# Mutating an antibody Fv against an HTH cro/C1-type domain-containing protein

The starting design was an antibody Fv modelled against an HTH cro/C1-type domain-containing protein.

Target sequence: MSRTQPEDEDAGHRVRCHLDRLLAARGMTLVELSQRAGVSVVNLSVLKNDRARAVRFSTLTAVCDALGCQPGELLSVDPV

Starting Fv: VH: QVQLQESGPGLVKPSQTLSLSCTVSGGSVSDGYKFWSWIRQYPGKGLEWIGYINYDGIIVYNPSLKSRITISQHTSENQFSLKLNSVTVADTAVYYCARLVVGSKDGAYFDIWGQGTMVTVSS VL: QSVLTQPPSASGSPGQSVTISCTGTSSDTRFIDFVSWYQHHPGKAPKLIISEVNKRPSGVPDRFSGSKSGNTASLTVSGLQAEDEAEYYCSSMGKGGLYVFGGGTKLTVL

H: and L: mark the heavy and light chains, each numbered sequentially, and unprefixed residues belong to the target. All structures and outcomes here were computed, and none came from the bench.

The Fv sat over the helix carrying V41 to N49. H:F35, H:Y52, H:I58 and H:V102 covered its exposed valines, H:N54 hydrogen-bonded to S45, and H:D56 paired with K48. H:Y33 and H:K34 reached D8, H:D106 formed a salt bridge with R56, and CDR-L3 lay against G38, S40 and V42.

## Step 1: H:Y33→L/H:V101→T

The binder received H:Y33→L/H:V101→T, and the predicted outcome was a decline in binding. H:Y33 in CDR-H1 had hydrogen-bonded to D8 and rested against V46 and R51, while H:V101 only grazed E7. Leucine has neither ring nor hydroxyl, a plausible cost, but the variant could not be placed reliably.

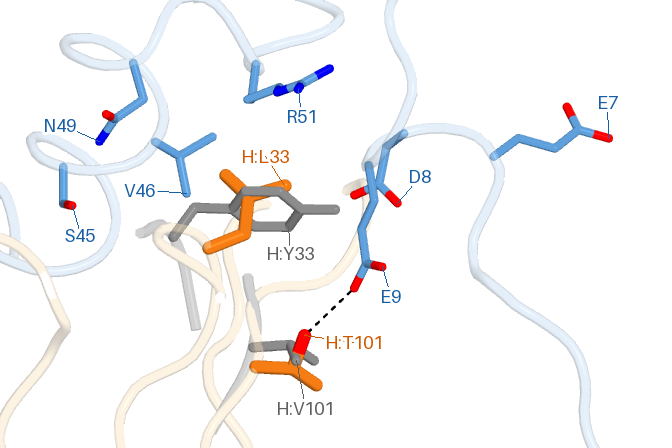
H:Y33→L/H:V101→T near E7, D8, V46 and R51, with old side chains gray, new ones orange and target residues blue. Each close-up shows one of several predicted models, with close polar atoms joined by dashes; some don't hold up in repeat predictions, and the text doesn't count them.

## Step 2: H:V102→A/L:K95→R

For H:V102→A/L:K95→R, predicted affinity improved over the best design so far. L:K95 had merely touched G38, whereas arginine, with its multiple donors, hydrogen-bonded to the backbone of Q35 and R36 at a helix end. The smaller H:A102 traded V46 for N43 and kept V42. The pose shifted, H:D106 lost its salt bridge, and the H:G107 backbone bonded to N43. Both mutations were carried forward.

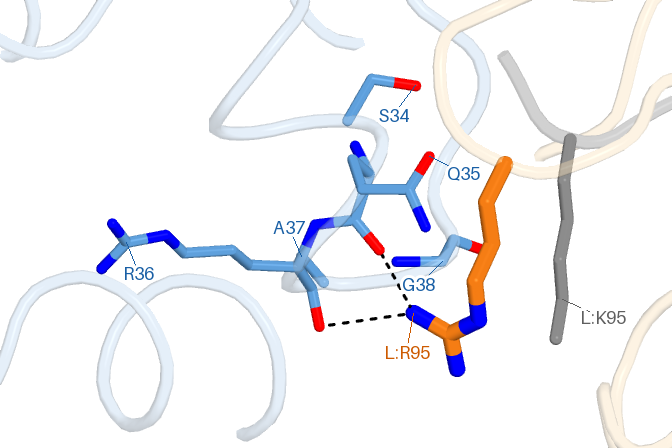
L:K95→R beside Q35, R36 and G38.

## Step 3: H:A102→S/H:D106→Q

The modelled complex suggested that H:A102→S/H:D106→Q loosened binding. Serine added a hydrogen bond to N43. Glutamine kept the aspartate's bond to T59 but lost its contacts with V39 and S40, and H:G107 released N43 as the pose moved. The longer side chain may have fitted this part of CDR-H3 poorly.

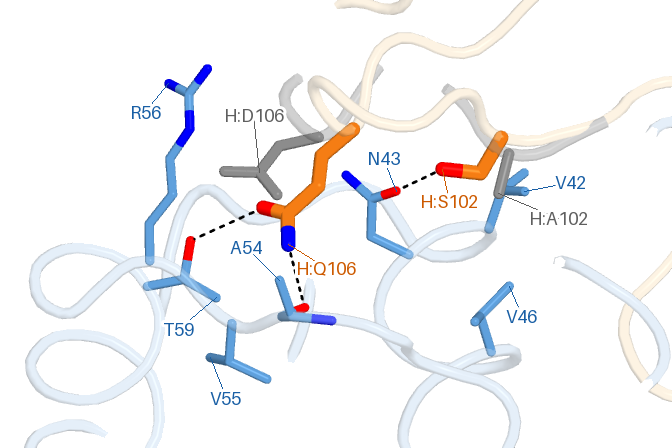
H:A102→S/H:D106→Q near V42, N43 and T59, with the old binder laid onto the new pose.

## Step 4: H:F35→L/H:G107→A

H:F35→L/H:G107→A deserved a look, as it sharply impaired predicted binding. The H:F35 ring had spanned V41, V42 and S45, and the H:G107 backbone had bonded to S40 and N43. No dependable pose emerged, so lost coverage and crowding were both only possible explanations.

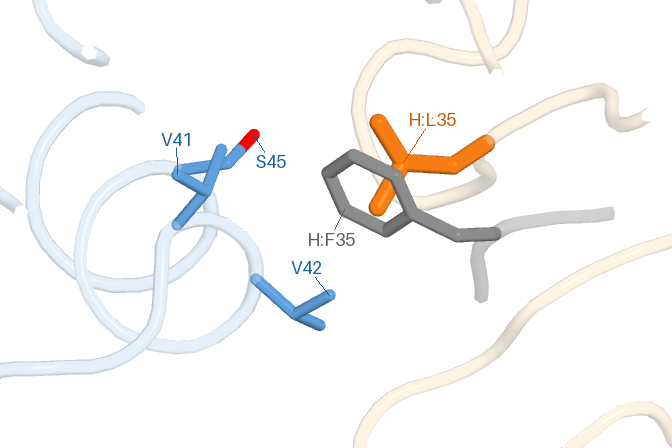
H:F35→L beside V41, V42 and S45.

## Step 5: H:A102→T/L:R95→P

With H:A102→T/L:R95→P, computed affinity was lowered relative to the best design so far. Threonine added a polar branch where alanine had met V42 and N43, and proline could not donate the arginine's bonds to Q35 and R36. The binding geometry was too uncertain to separate these effects.

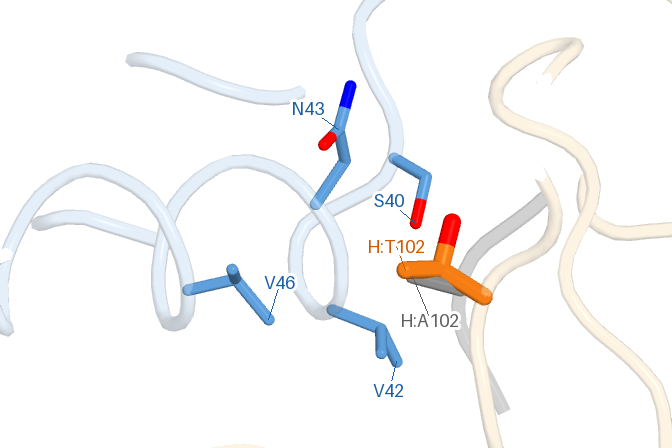
H:A102→T near V42 and N43.

## Step 6: H:D31→E/H:N54→R/H:K105→S

For the H:D31→E/H:N54→R/H:K105→S variant, binding was expected to deteriorate greatly. Only H:N54, in CDR-H2, had held a firm contact, its hydrogen bond to S45. Arginine may have been too long for that spot, though no trustworthy pose was available to check.

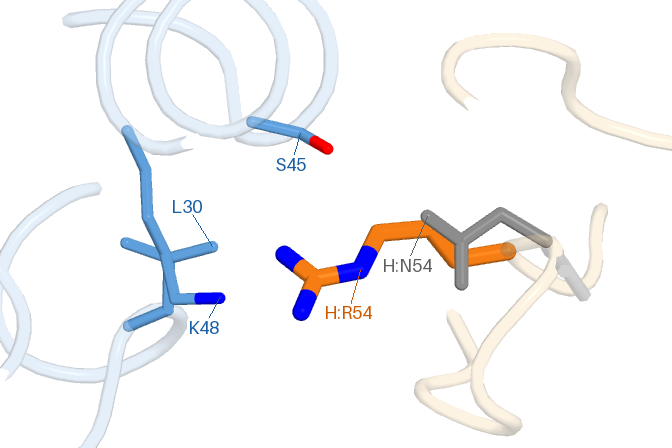
H:N54→R near S45 and K48.

## Step 7: H:N54→D/H:D106→F

The next change was H:N54→D/H:D106→F, and the forecast was a steep decline in binding. Aspartate kept the asparagine's size but lacked its donor group, while phenylalanine put a large nonpolar ring where H:D106 had bonded to T59. The complex was unresolved, leaving either as a suspect.

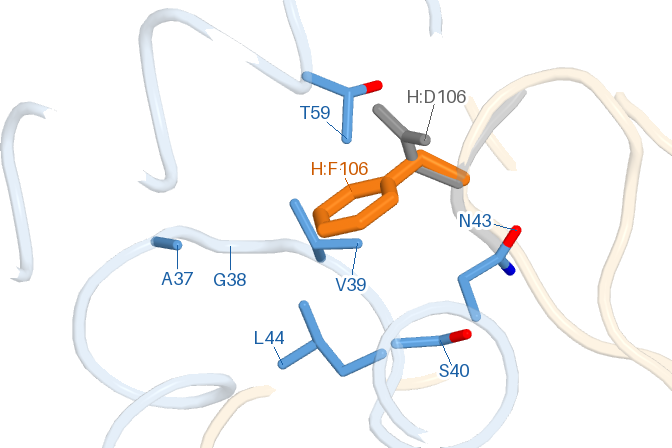
H:D106→F near V39, S40 and T59, with the variant laid onto the earlier design's pose.

## Step 8: H:G32→S/H:K105→L/L:M93→E

The affinity prediction for H:G32→S/H:K105→L/L:M93→E was an improvement on the best design so far. L:M93 had simply leaned on S40, but glutamate accepted hydrogen bonds from S40 and the V41 backbone, suiting the free donors at a helix start. H:K105 had skimmed the like-charged R56, whereas leucine nestled against A54 and R56. H:S32 only brushed S45. All three were kept, with their individual contributions unknown.

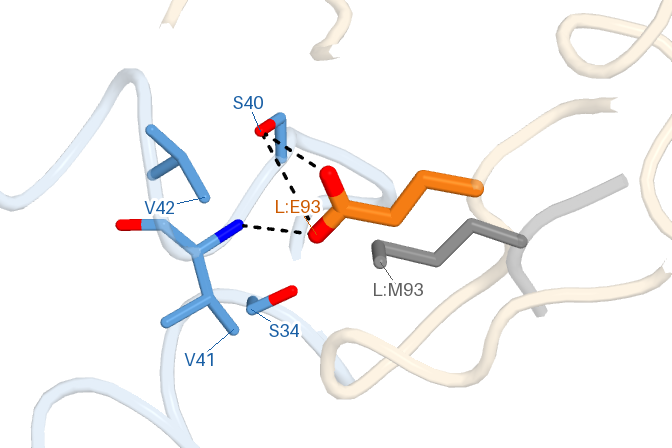
L:M93→E beside S40 and V41.

## Step 9: H:D106→L/L:G96→Y

Modelling suggested that H:D106→L/L:G96→Y greatly loosened binding. Leucine left the aspartate's place at V39 and S40 for N43, V46, A52 and V55. Tyrosine traded the glycine's backbone bond to S34 for contacts with Q35 and G38. The pose shifted and the H:D56 salt bridge to K48 broke, so the new packing apparently did not repay what was lost.

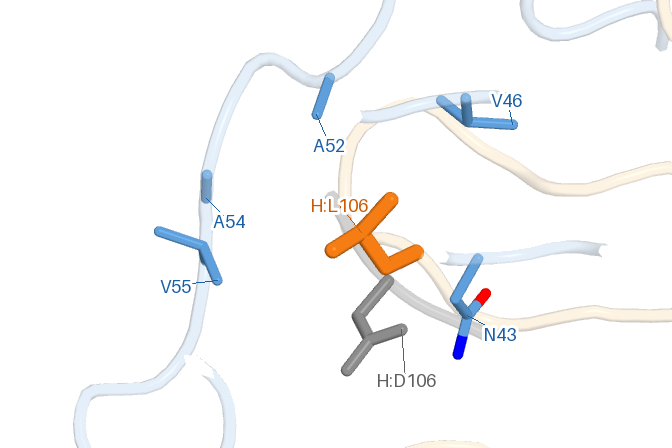
H:D106→L among N43, V46, A52 and V55, with the old binder laid onto the new pose.

## Step 10: H:F35→L/H:G107→D/L:G97→N

H:F35→L/H:G107→D/L:G97→N was instructive because it badly impaired computed binding. L:N97 gained hydrogen bonds to S34 and the V41 backbone, and H:D107 kept the backbone bond to N43. However, H:L35 reached only V42, and H:D106 left V39 and S40. Those losses probably outweighed the gains.

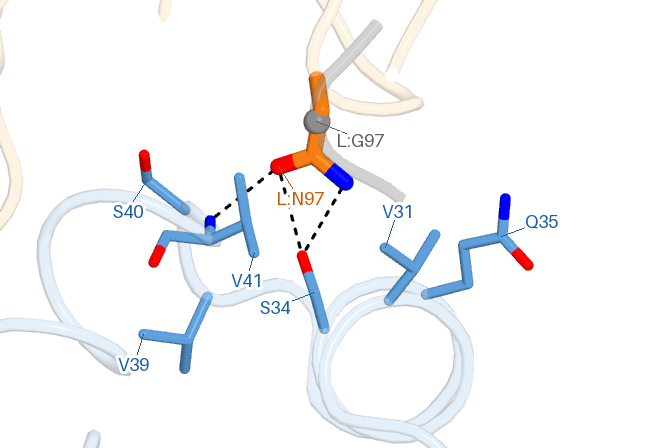
L:G97→N near S34 and V41.

## Step 11: L:E93→W/L:R95→Q

With L:E93→W/L:R95→Q, predicted affinity stayed about level. Tryptophan lay against S40 and bonded to the G38 backbone in place of the glutamate's bonds, while glutamine made no lasting contact. H:Y52 and H:V60 picked up V41, which may have compensated. The pair was not kept.

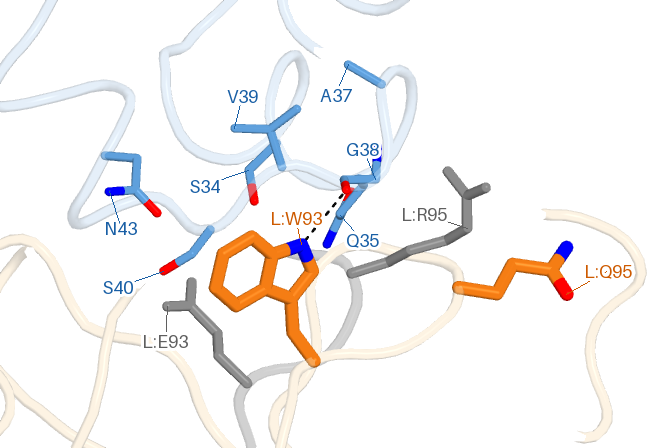
L:E93→W/L:R95→Q near Q35, G38 and S40.

## Step 12: H:Y33→F/H:G107→Y

For H:Y33→F/H:G107→Y, predicted binding deteriorated sharply. Phenylalanine preserved the tyrosine's contacts with N49 and R51. H:Y107, however, lost the backbone bond to N43, and the shifted pose pulled H:A102 off V42 and N43. That made bulk at H:107 the likelier cause.

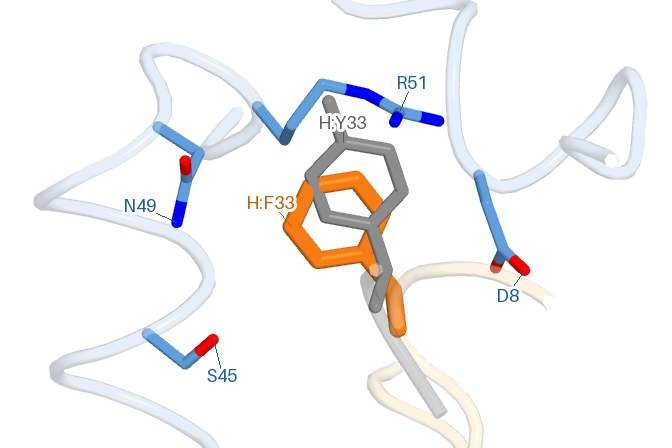
H:Y33→F beside N49 and R51.

## Step 13: H:G107→W/L:F34→Y

Introducing H:G107→W/L:F34→Y brought a decline in modelled binding. Tryptophan retained the backbone bond to N43, but neighbouring H:D106 lost V39 and S40, again hinting at a disturbed loop. In CDR-L1, tyrosine also gave up the phenylalanine's contact with R56.

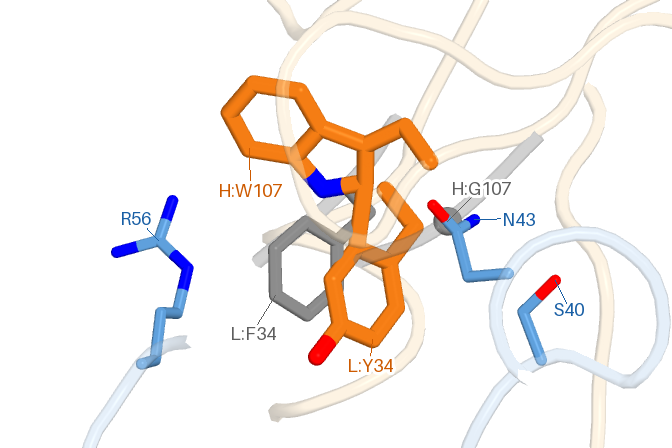
H:G107→W/L:F34→Y near S40, N43 and R56.

## Step 14: H:F35→V/H:S104→K

Predicted affinity for H:F35→V/H:S104→K fell below the best design so far. Like leucine before it, H:V35 touched V42 but missed V41 and S45. H:S104 had hardly met A54, while lysine in the shifted pose lay against R3 and P6, with its charge near R3 and R53. Poorer coverage and repulsion could both have contributed.

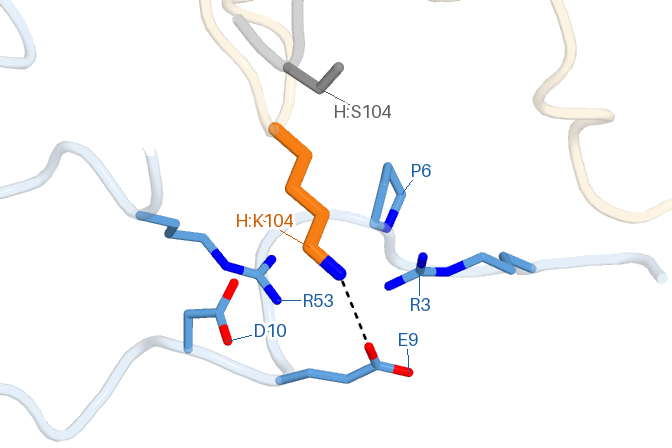
H:S104→K near R3, P6 and R53.

## Step 15: L:E93→M/L:R95→K

The model indicated that L:E93→M/L:R95→K, which restored both starting residues, weakened binding. Methionine touched S40 and V42, and lysine touched G38, but the hydrogen bonds to S40, V41, Q35 and R36 disappeared. This supported the glutamate and arginine as a pair, although step 11 had shown a workable alternative.

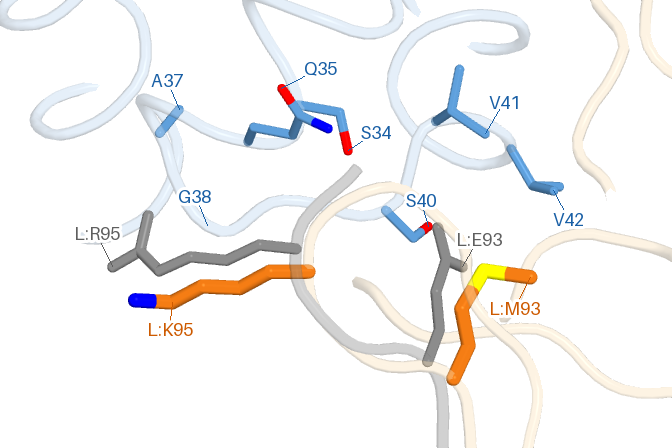
L:E93→M/L:R95→K near Q35, G38, S40 and V41.

## Step 16: H:G107→I/L:D33→E

H:G107→I/L:D33→E merited attention for severely impairing predicted binding. The longer L:E33 reached R56 and formed a salt bridge. Isoleucine, though, lost the backbone bond to N43, the pose moved, and H:D56 parted from K48. A branched side chain probably did not fit where glycine had sat.

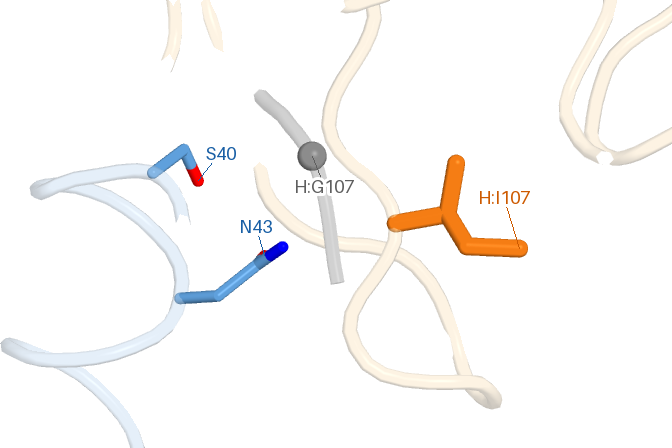
H:G107→I near S40 and N43.

## Step 17: H:K34→Y/H:S104→E

With H:K34→Y/H:S104→E, computed affinity rose above the best design so far. Tyrosine grazed Q5 instead of E7 and D8, and glutamate only skimmed A54, so direct contacts did not explain the gain. Elsewhere, H:D31 formed a salt bridge with R51, H:D56 bonded to N49, and H:L105 reached V55. Less positive charge may have suited this arginine-rich surface. Both mutations were kept.

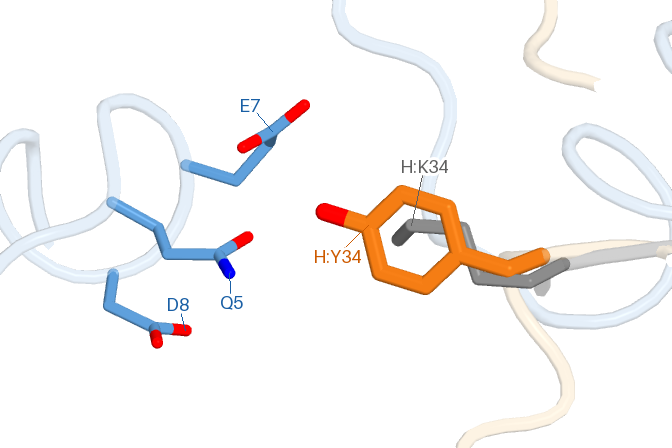
H:K34→Y near Q5, E7 and D8.

## The overall best design

The step 17 design was the best overall, with a confidently modelled interface and far better predicted binding than the start. It carried H:G32→S/H:K34→Y/H:V102→A/H:S104→E/H:K105→L/L:M93→E/L:K95→R.

Final Fv: VH: QVQLQESGPGLVKPSQTLSLSCTVSGGSVSDSYYFWSWIRQYPGKGLEWIGYINYDGIIVYNPSLKSRITISQHTSENQFSLKLNSVTVADTAVYYCARLVAGELDGAYFDIWGQGTMVTVSS VL: QSVLTQPPSASGSPGQSVTISCTGTSSDTRFIDFVSWYQHHPGKAPKLIISEVNKRPSGVPDRFSGSKSGNTASLTVSGLQAEDEAEYYCSSEGRGGLYVFGGGTKLTVL

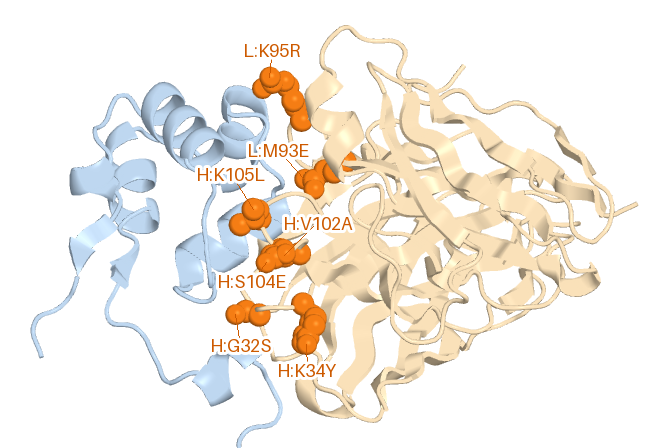
The final complex, with the target pale blue, the binder pale orange and side chains differing from the start as orange spheres.

## What this target wants from a binder

The predictions favored nonpolar cover over the central helix, with H:F35 across V41, V42 and S45, H:L100 and H:A108 on V42, and H:Y33 against V46 and R51. Beside it, they favored a compact CDR-H3, with small H:A102, H:D106 at the S40 backbone, H:G107 against N43, and hydrophobic H:L105 along A54 to R56.

Around the edges, they favored complementary polar groups: H:D31 for R51, H:D56 for K48 and N49, L:E93 for S40 and the V41 backbone, L:R95 for the Q35 and R36 backbone, and the L:G96 backbone for S34. L:93 and L:95 had some latitude.

Every variant that shrank H:F35, replaced H:N54 or H:D106, or added a side chain at H:107 was predicted to bind less well, as was the one placing lysine near R3 and R53. These mutations always came with others, so they are patterns to avoid rather than isolated effects. New contacts often failed to help when established ones were lost.